Substitutions at the interface of a nanobody designed against CheD

The site on the bacterial probable chemoreceptor glutamine deamidase CheD posed a problem of mixed chemistry. It consisted mostly of loops, in which exposed backbone and small polar residues lay among hydrophobic side chains. A binder had to cover the nonpolar surface while compensating the polar groups for the water it displaced.

Target sequence: MNNRGVNIAEMVVSSDPTDLLIASNLGSCIGVAIYDPVNRIGGLVHCLLPLSKADPDKAREKPCMYVDTGVVALLEAMLAKGANKKELLICVAGGAAINEASGVFQIGKKNVTVLRKILWKNNLLIKAHDLEKDFARTISLNVGTGEVLLRAKGETYQMLPGVNNGIQPAGY

Starting nanobody (VHH) sequence: QLQLVESGGGLVQAGGSMRLSCAASRNILYMTTGWHRQAPGKQRELVAKILLGYIDYADSVKGRFTISRDNTKNTVYLQMNSLKVEDTAVYYCAAFDNRILEEYWGQGTQVTVSS

A model of the two together, with the target as the first chain:
Amino acid sequence: MNNRGVNIAEMVVSSDPTDLLIASNLGSCIGVAIYDPVNRIGGLVHCLLPLSKADPDKAREKPCMYVDTGVVALLEAMLAKGANKKELLICVAGGAAINEASGVFQIGKKNVTVLRKILWKNNLLIKAHDLEKDFARTISLNVGTGEVLLRAKGETYQMLPGVNNGIQPAGY
Amino acid sequence: QLQLVESGGGLVQAGGSMRLSCAASRNILYMTTGWHRQAPGKQRELVAKILLGYIDYADSVKGRFTISRDNTKNTVYLQMNSLKVEDTAVYYCAAFDNRILEEYWGQGTQVTVSS
Repeated sequence: MNNRGVNIAEMVVSSDPTDLLIASNLGSCIGVAIYDPVNRIGGLVHCLLPLSKADPDKAREKPCMYVDTGVVALLEAMLAKGANKKELLICVAGGAAINEASGVFQIGKKNVTVLRKILWKNNLLIKAHDLEKDFARTISLNVGTGEVLLRAKGETYQMLPGVNNGIQPAGY
Repeated sequence: QLQLVESGGGLVQAGGSMRLSCAASRNILYMTTGWHRQAPGKQRELVAKILLGYIDYADSVKGRFTISRDNTKNTVYLQMNSLKVEDTAVYYCAAFDNRILEEYWGQGTQVTVSS
């Protein structure tokens, strides 16, 4: 297994079945994992901020910094690699916030609001999500199987089972 | 661990200006950073905060105070203009790590505005 970290303002798109894509420390940040199980193409983006209009120059330099441009960039990179939009399975995580009294921006909730709007605008449905609340998450995508795991609060959950988890190949 | 050290406070006449600095002991690029203040007998309140291109001010300081950040020096600034006696308070630097949801505070610096 080749572990590939996806840091803030980065994305990775891969068809290498040995790749494990990992976005750690999704506090207020958004992680979006997209998988095409037919073509076995996976992608993961890690966004910090909701809207690119806050800094258009930064958005041109690092479109994955922002949810609105980063999700579109991920989708476009997936399609360029040969993914079929109708086959895409989408898992999302992050957007947490803590106590309002600490003076923290409501960036996590704003990230989730923009995420839902951008996916809706592009006719994309969320297959699984773990959003908001007050704890950080790690999301991983196994490119070989399509399995998506979420780690939070010391526990690991399966968001997407992958193609080898109890599914037999049809008529080969 | 993150250490935050404020400087630049002191005594200033009403209508005057003052600049506060907050030096962070490590990289703060993806942290929400800013300033809070606590006047005698009052609760601590937000003054200003900044995360990259996102800036927010308390209504009472809009147009008079400017927050800025130098990411190469890991330093947050608060330029305070047209100071009023009501601005007298202890000013605290704060940082919030958006990745791990951790909050950090400085020890504060006194600002006193005399009439």

All structures and binding effects were model predictions, and experiments might show otherwise. Residues were numbered sequentially along each chain, not by an antibody scheme. Each variant was made from, and compared with, the best design up to that point, termed the parent sequence.

1. The first substitution was L to N at position 51, in CDR2, where the leucine had rested against target L49 and F105. According to the model, it likely diminished binding greatly, and it was discarded. The variant could not be placed on the target with confidence, so its contacts were unknown. A polar amide was probably a poor replacement for leucine between hydrophobic side chains.

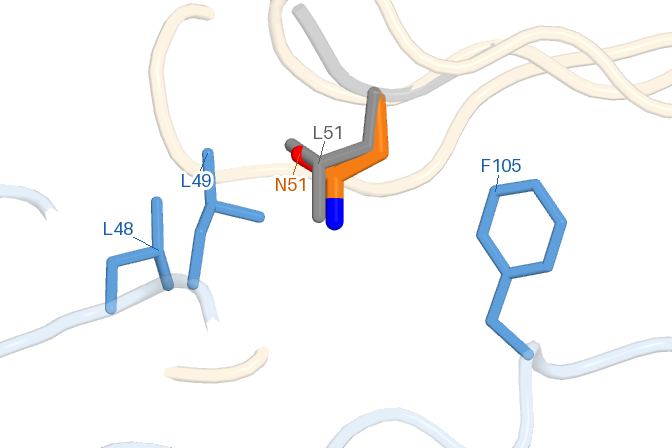
L to N at position 51, laid onto the parent pose near target L48, L49 and F105, with the old side chain gray, the new one orange and target residues blue. In every panel, a dashed line is a polar contact in that particular model; the text follows the consensus of the predictions, so the two can differ.

2. In CDR3, N to H at position 98 replaced a residue that lay against target S28 and hydrogen-bonded to it through both backbone and side chain. With histidine included, the binder was expected to outbind the parent sequence, and the substitution was carried forward. H98 preserved those bonds and also reached target L48 and I107, while binder L51 gained contact with I107. The imidazole ring apparently added packing surface without sacrificing polar recognition.

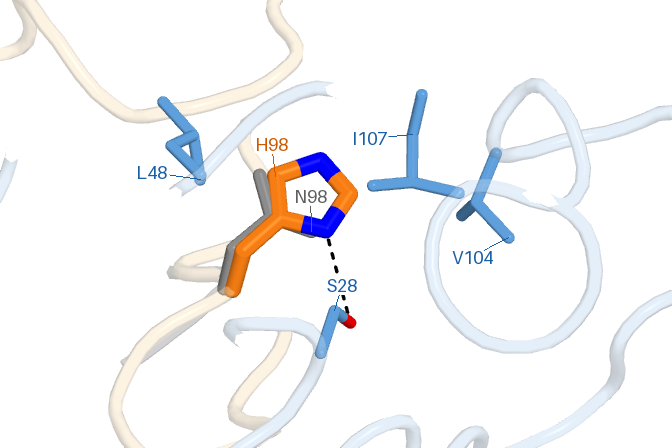
N to H at position 98, with target S28, L48, V104 and I107.

3. Y to R at position 30 altered a CDR1 residue that had touched target I8, L48 and M65. Against the parent sequence, the prediction was worse, and tyrosine was retained. Arginine still met I8 and L48 but no longer M65. A flexible, charged side chain probably covered this hydrophobic patch less well than an aromatic ring.

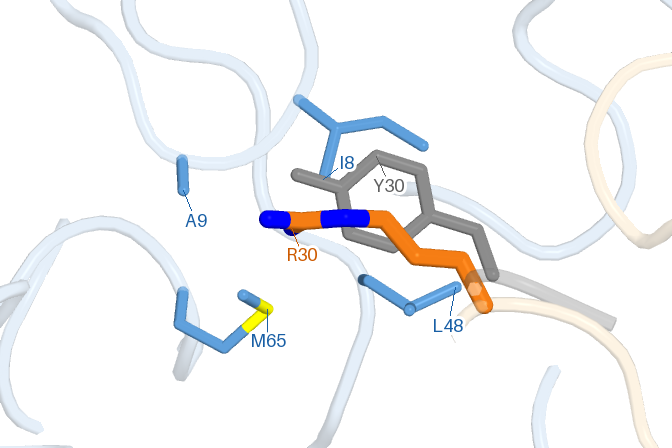
Y to R at position 30, with target I8, A9, L48 and M65.

4. L to H at position 51 replaced the CDR2 leucine, which now contacted target L49, F105 and I107. The model indicated a large loss of binding, and leucine stayed. No reliable bound arrangement emerged. Since asparagine and histidine differed in shape but shared polarity, the position seemed to require a nonpolar side chain.

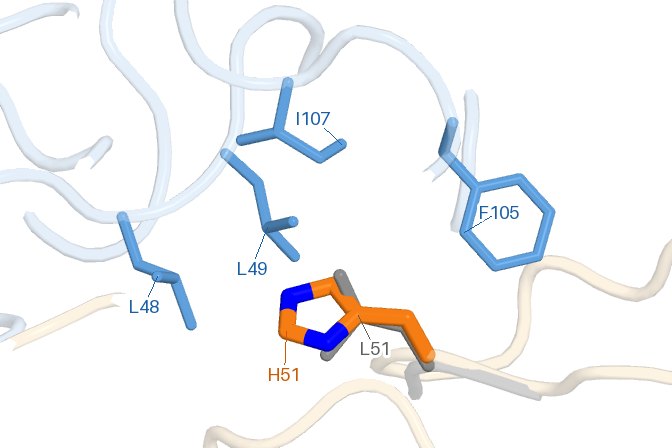
L to H at position 51, laid onto the parent pose near target L48, L49, F105 and I107.

5. R to Q at position 99 changed a CDR3 residue that had leaned on target I8 and N25 and formed a main-chain hydrogen bond with target G27. Carrying glutamine, the binder was predicted to outperform the parent sequence, which it replaced. Q99 made the same contacts, so these did not explain the gain. Nearby, binder H98 picked up target V104 and binder I100 picked up target N25, suggesting that the smaller, neutral residue let the loop settle more closely.

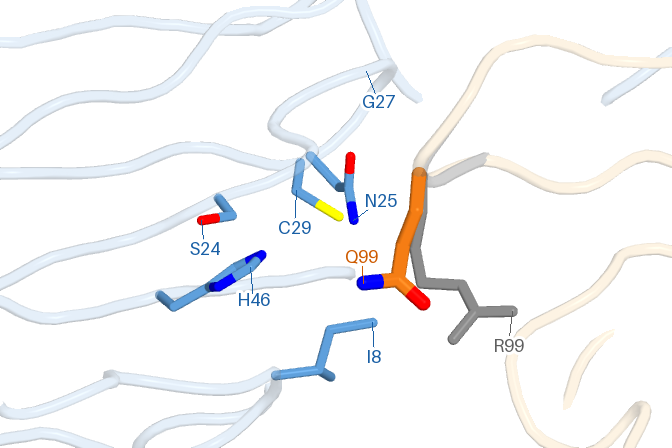
R to Q at position 99, with target I8, S24, N25, G27, C29 and H46.

6. L to Y at position 101 enlarged a CDR3 residue that had sat among target G27, A96, I98 and F135. The computed comparison with the parent sequence came out far worse, and the variant was dropped. Tyrosine hydrogen-bonded to the backbone of target N25 and G27 but left A96 and F135. Although other new bonds formed, binder H98 lost its backbone bond to target S28, and binder L51 and F96 lost target I107 and I98, respectively. The larger ring probably shifted the binder at a cost the added hydrogen bonds could not repay.

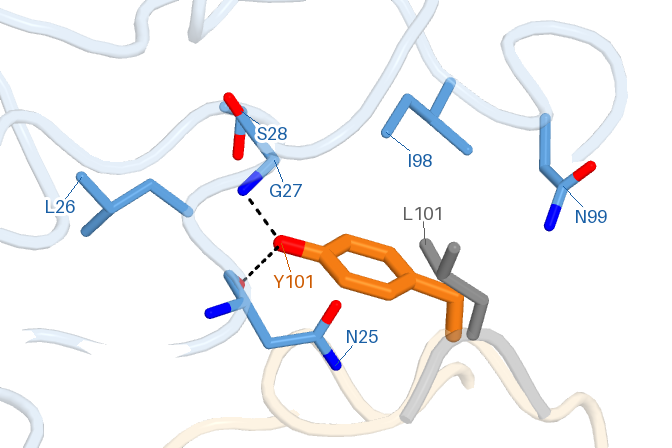
L to Y at position 101, with the parent binder laid onto the new pose near target N25, G27, S28, I98 and N99.

7. F to L at position 96 removed a CDR3 ring that had contacted target I98, E100 and V104. By the model's account, this likely diminished binding, so phenylalanine remained. Leucine held I98 and V104 but not E100, and binder H98 lost target V104. The smaller side chain presumably supported this target loop less fully.

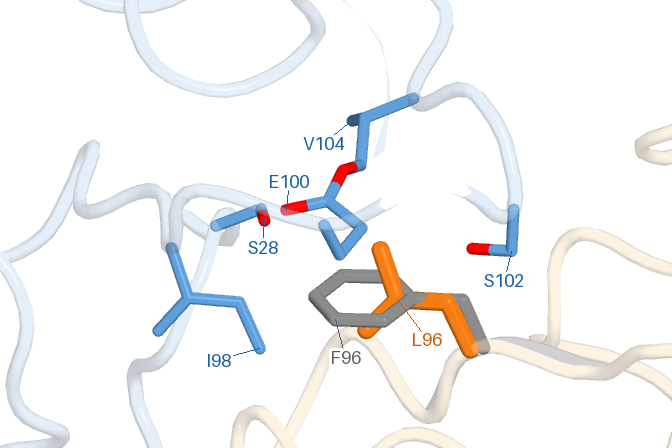
F to L at position 96, with target S28, I98, E100, S102 and V104.

8. Q to H at position 99 replaced the glutamine that touched target I8 and N25 and paired with the backbone of G27. With this substitution, the binder was expected to underperform the parent sequence, and glutamine was kept. Histidine made the same contacts, leaving the cause unclear. Binder K49 and H98 even gained hydrogen bonds to the target backbone, although H98 lost its packing against target V104. As with arginine, the effect may have been indirect.

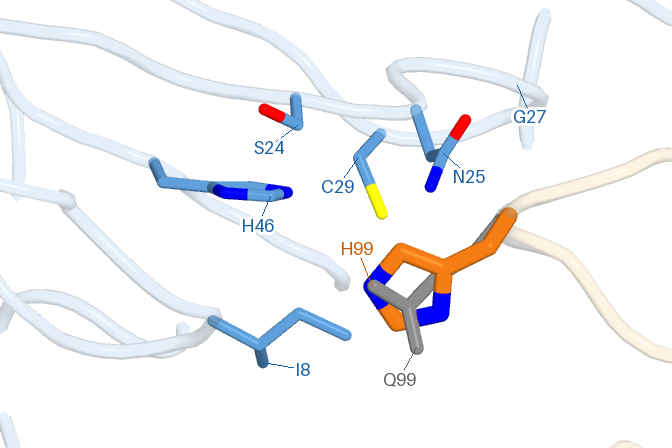
Q to H at position 99, with target I8, S24, N25, G27, C29 and H46.

9. L to F at position 52 enlarged a CDR2 residue that had touched target L49. Variant and parent sequence were predicted to be about equivalent, and leucine was retained. Phenylalanine kept L49 and extended to target K58 and M65, but binder L51 lost target I107. The added surface may have been offset by looser packing next door.

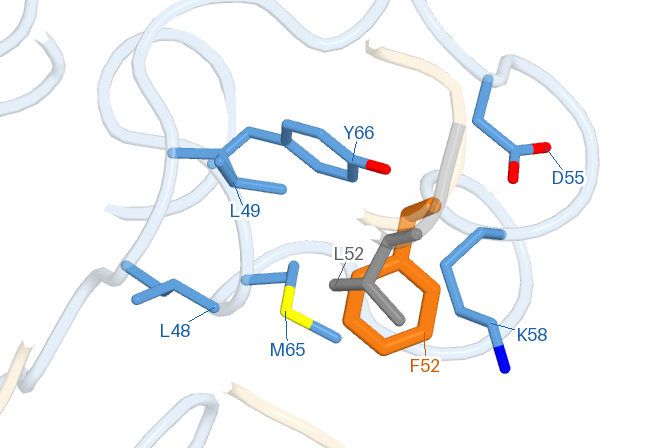
L to F at position 52, with target L48, L49, D55, K58, M65 and Y66.

10. F to G at position 96 deleted the CDR3 side chain lying against target I98, E100 and V104. The model pointed to weaker binding, and the substitution was not adopted. Glycine only grazed I98, and binder K49, L51 and H98 lost target G103, F105 and V104, respectively. Together with the leucine variant, this suggested that the bulk of phenylalanine helped seat the target loop.

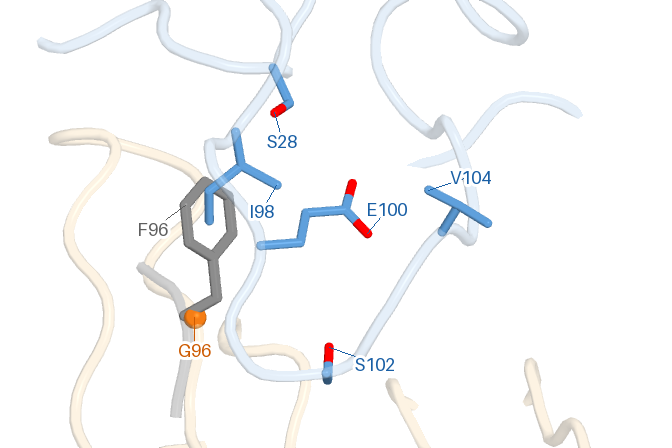
F to G at position 96, with target S28, I98, E100, S102 and V104.

11. H to L at position 98 replaced the CDR3 histidine that hydrogen-bonded to target S28 and contacted target L48, V104 and I107. With leucine present, the binder was predicted to fall behind the parent sequence, which stood. Only the L48 contact survived at this position, and binder Q99 lost target N25. Leucine offered no side-chain hydrogen bond, and the accompanying loss of the backbone bond implied that the polar group had helped position the loop.

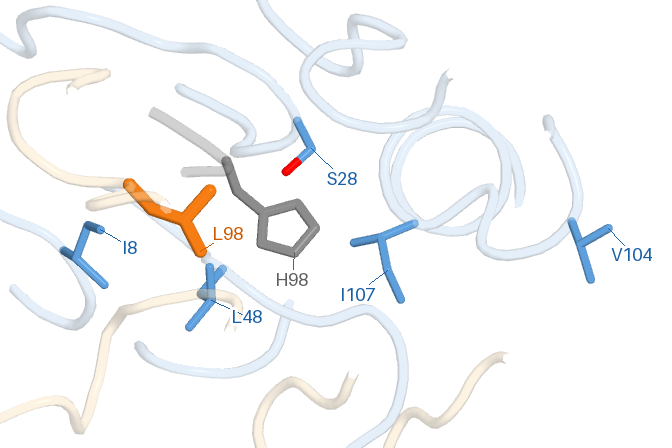
H to L at position 98, with target I8, S28, L48, V104 and I107.

12. H to Y at position 98 exchanged the same partner of target S28 for a larger aromatic residue. Relative to the parent sequence, computed binding was far worse, and histidine again stayed. Tyrosine touched only target L48, while binder F96 lost target I98 and binder L101 lost target A96. Its hydroxyl probably lay too far out to reach S28, and its bulk may have disturbed the rest of CDR3.

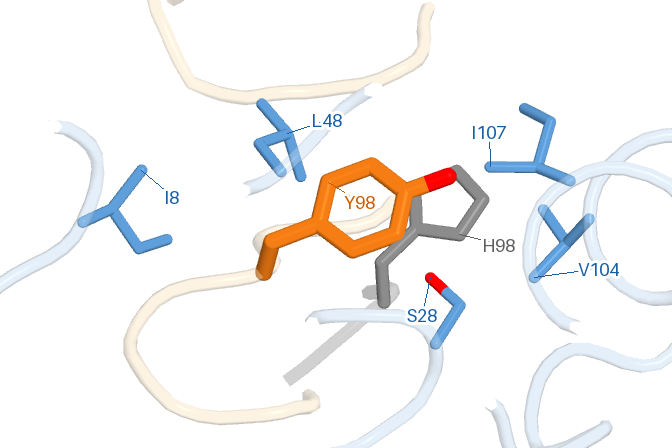
H to Y at position 98, with target I8, S28, L48, V104 and I107.

13. E to Y at position 103 changed a CDR3 glutamate that had touched target E100 and S102, hydrogen-bonding to the S102 side chain and the backbone of target A101 and S102. According to the model, this likely enhanced binding, and the variant became the parent sequence. Tyrosine bonded to the backbone of target G103 and lay against G103 and V104. Binder T32 and framework L46 gained contact with target V104 and S102, respectively, and binder K49 bonded to the V104 backbone. Binder H98 gave up target L48 and V104, and binder L101 gave up target I98. Better enclosure of the target loop, perhaps with relief of repulsion from target E100, seemed to outweigh these losses.

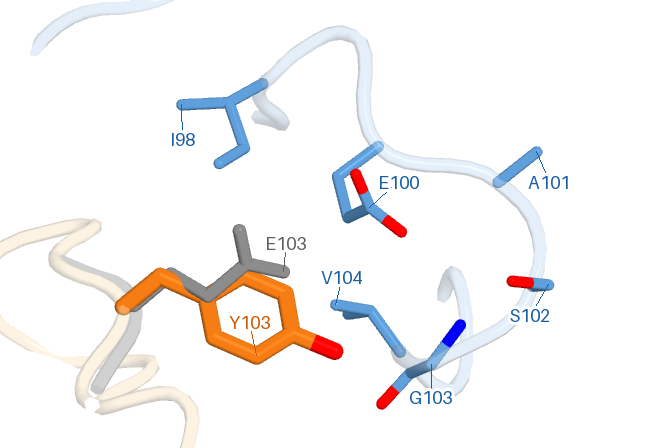
E to Y at position 103, with target I98, E100, A101, S102, G103 and V104.

14. E to G at position 102 removed a CDR3 side chain that had no persistent contact with the target. With glycine included, the binder was expected to track the parent sequence closely, and glutamate was kept. Glycine made no lasting contact either, consistent with a position that contributed little to the interface.

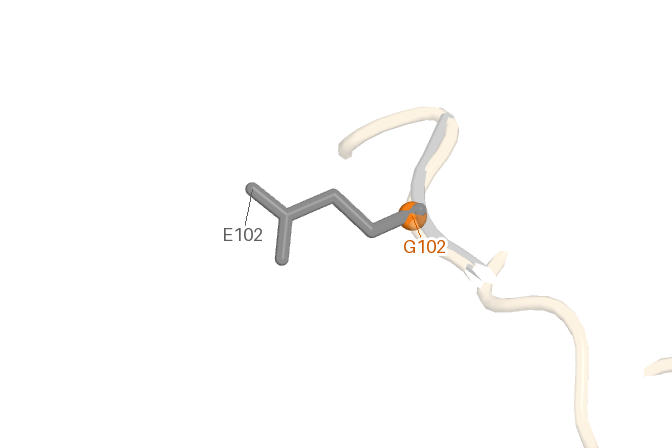
E to G at position 102, with no target residue near enough to be drawn.

15. Y to L at position 54 replaced a CDR2 ring that had contacted target L49, A54 and F105. The predicted comparison with the parent sequence was roughly even, and tyrosine remained. Leucine touched only F105, suggesting that the contacts from this position to L49 and A54 were dispensable.

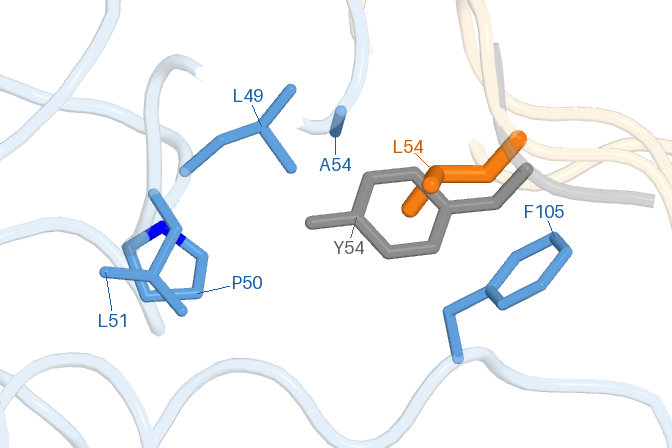
Y to L at position 54, with target L49, P50, L51, A54 and F105.

16. D to S at position 56 removed a charge from a CDR2 residue beside target F105. In the model, this likely had no appreciable effect on binding, and it was not carried forward. Serine maintained the contact, so the carboxylate appeared unnecessary.

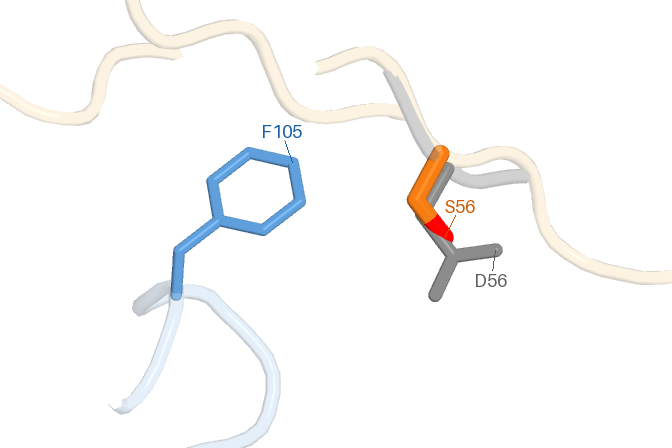
D to S at position 56, with target F105.

The best design overall combined N to H at position 98, R to Q at position 99 and E to Y at position 103. It was predicted to bind far better than the starting nanobody, and its interface was modelled with confidence.

Final sequence: QLQLVESGGGLVQAGGSMRLSCAASRNILYMTTGWHRQAPGKQRELVAKILLGYIDYADSVKGRFTISRDNTKNTVYLQMNSLKVEDTAVYYCAAFDHQILEYYWGQGTQVTVSS

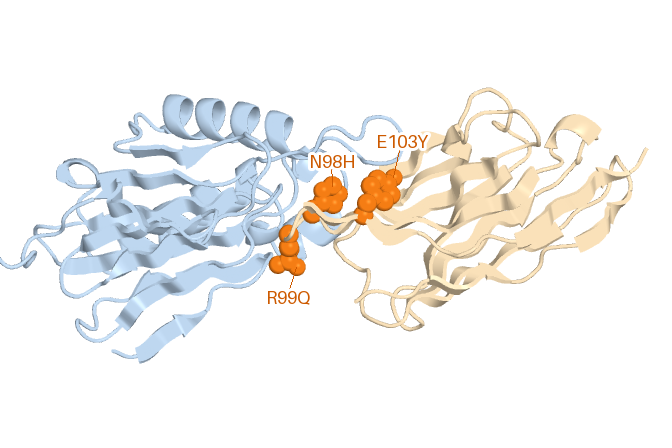
The final complex, with the target pale blue, the binder pale orange and side chains differing from the start shown as orange spheres.

Overall, the predictions favored hydrophobic packing combined with well-placed hydrogen bonds to the target's loops. In CDR1 and CDR2, they preferred aromatic Y30 against target I8, L48 and M65, and nonpolar L51 against target L49, F105 and I107. In CDR3, they preferred bulky F96 against target I98 and V104, a compact hydrogen-bonding ring at position 98 for target S28, neutral glutamine at 99 beside target N25 and G27, leucine at 101 near target F135, and tyrosine at 103 against target G103 and V104. Binder positions 52, 54, 56 and 102 each tolerated the one substitution tried. The predictions disfavored polar residues at binder position 51, arginine at 30, smaller side chains at 96, leucine or tyrosine at 98, arginine or histidine at 99, and tyrosine at 101, where extra hydrogen bonds did not make up for lost contacts.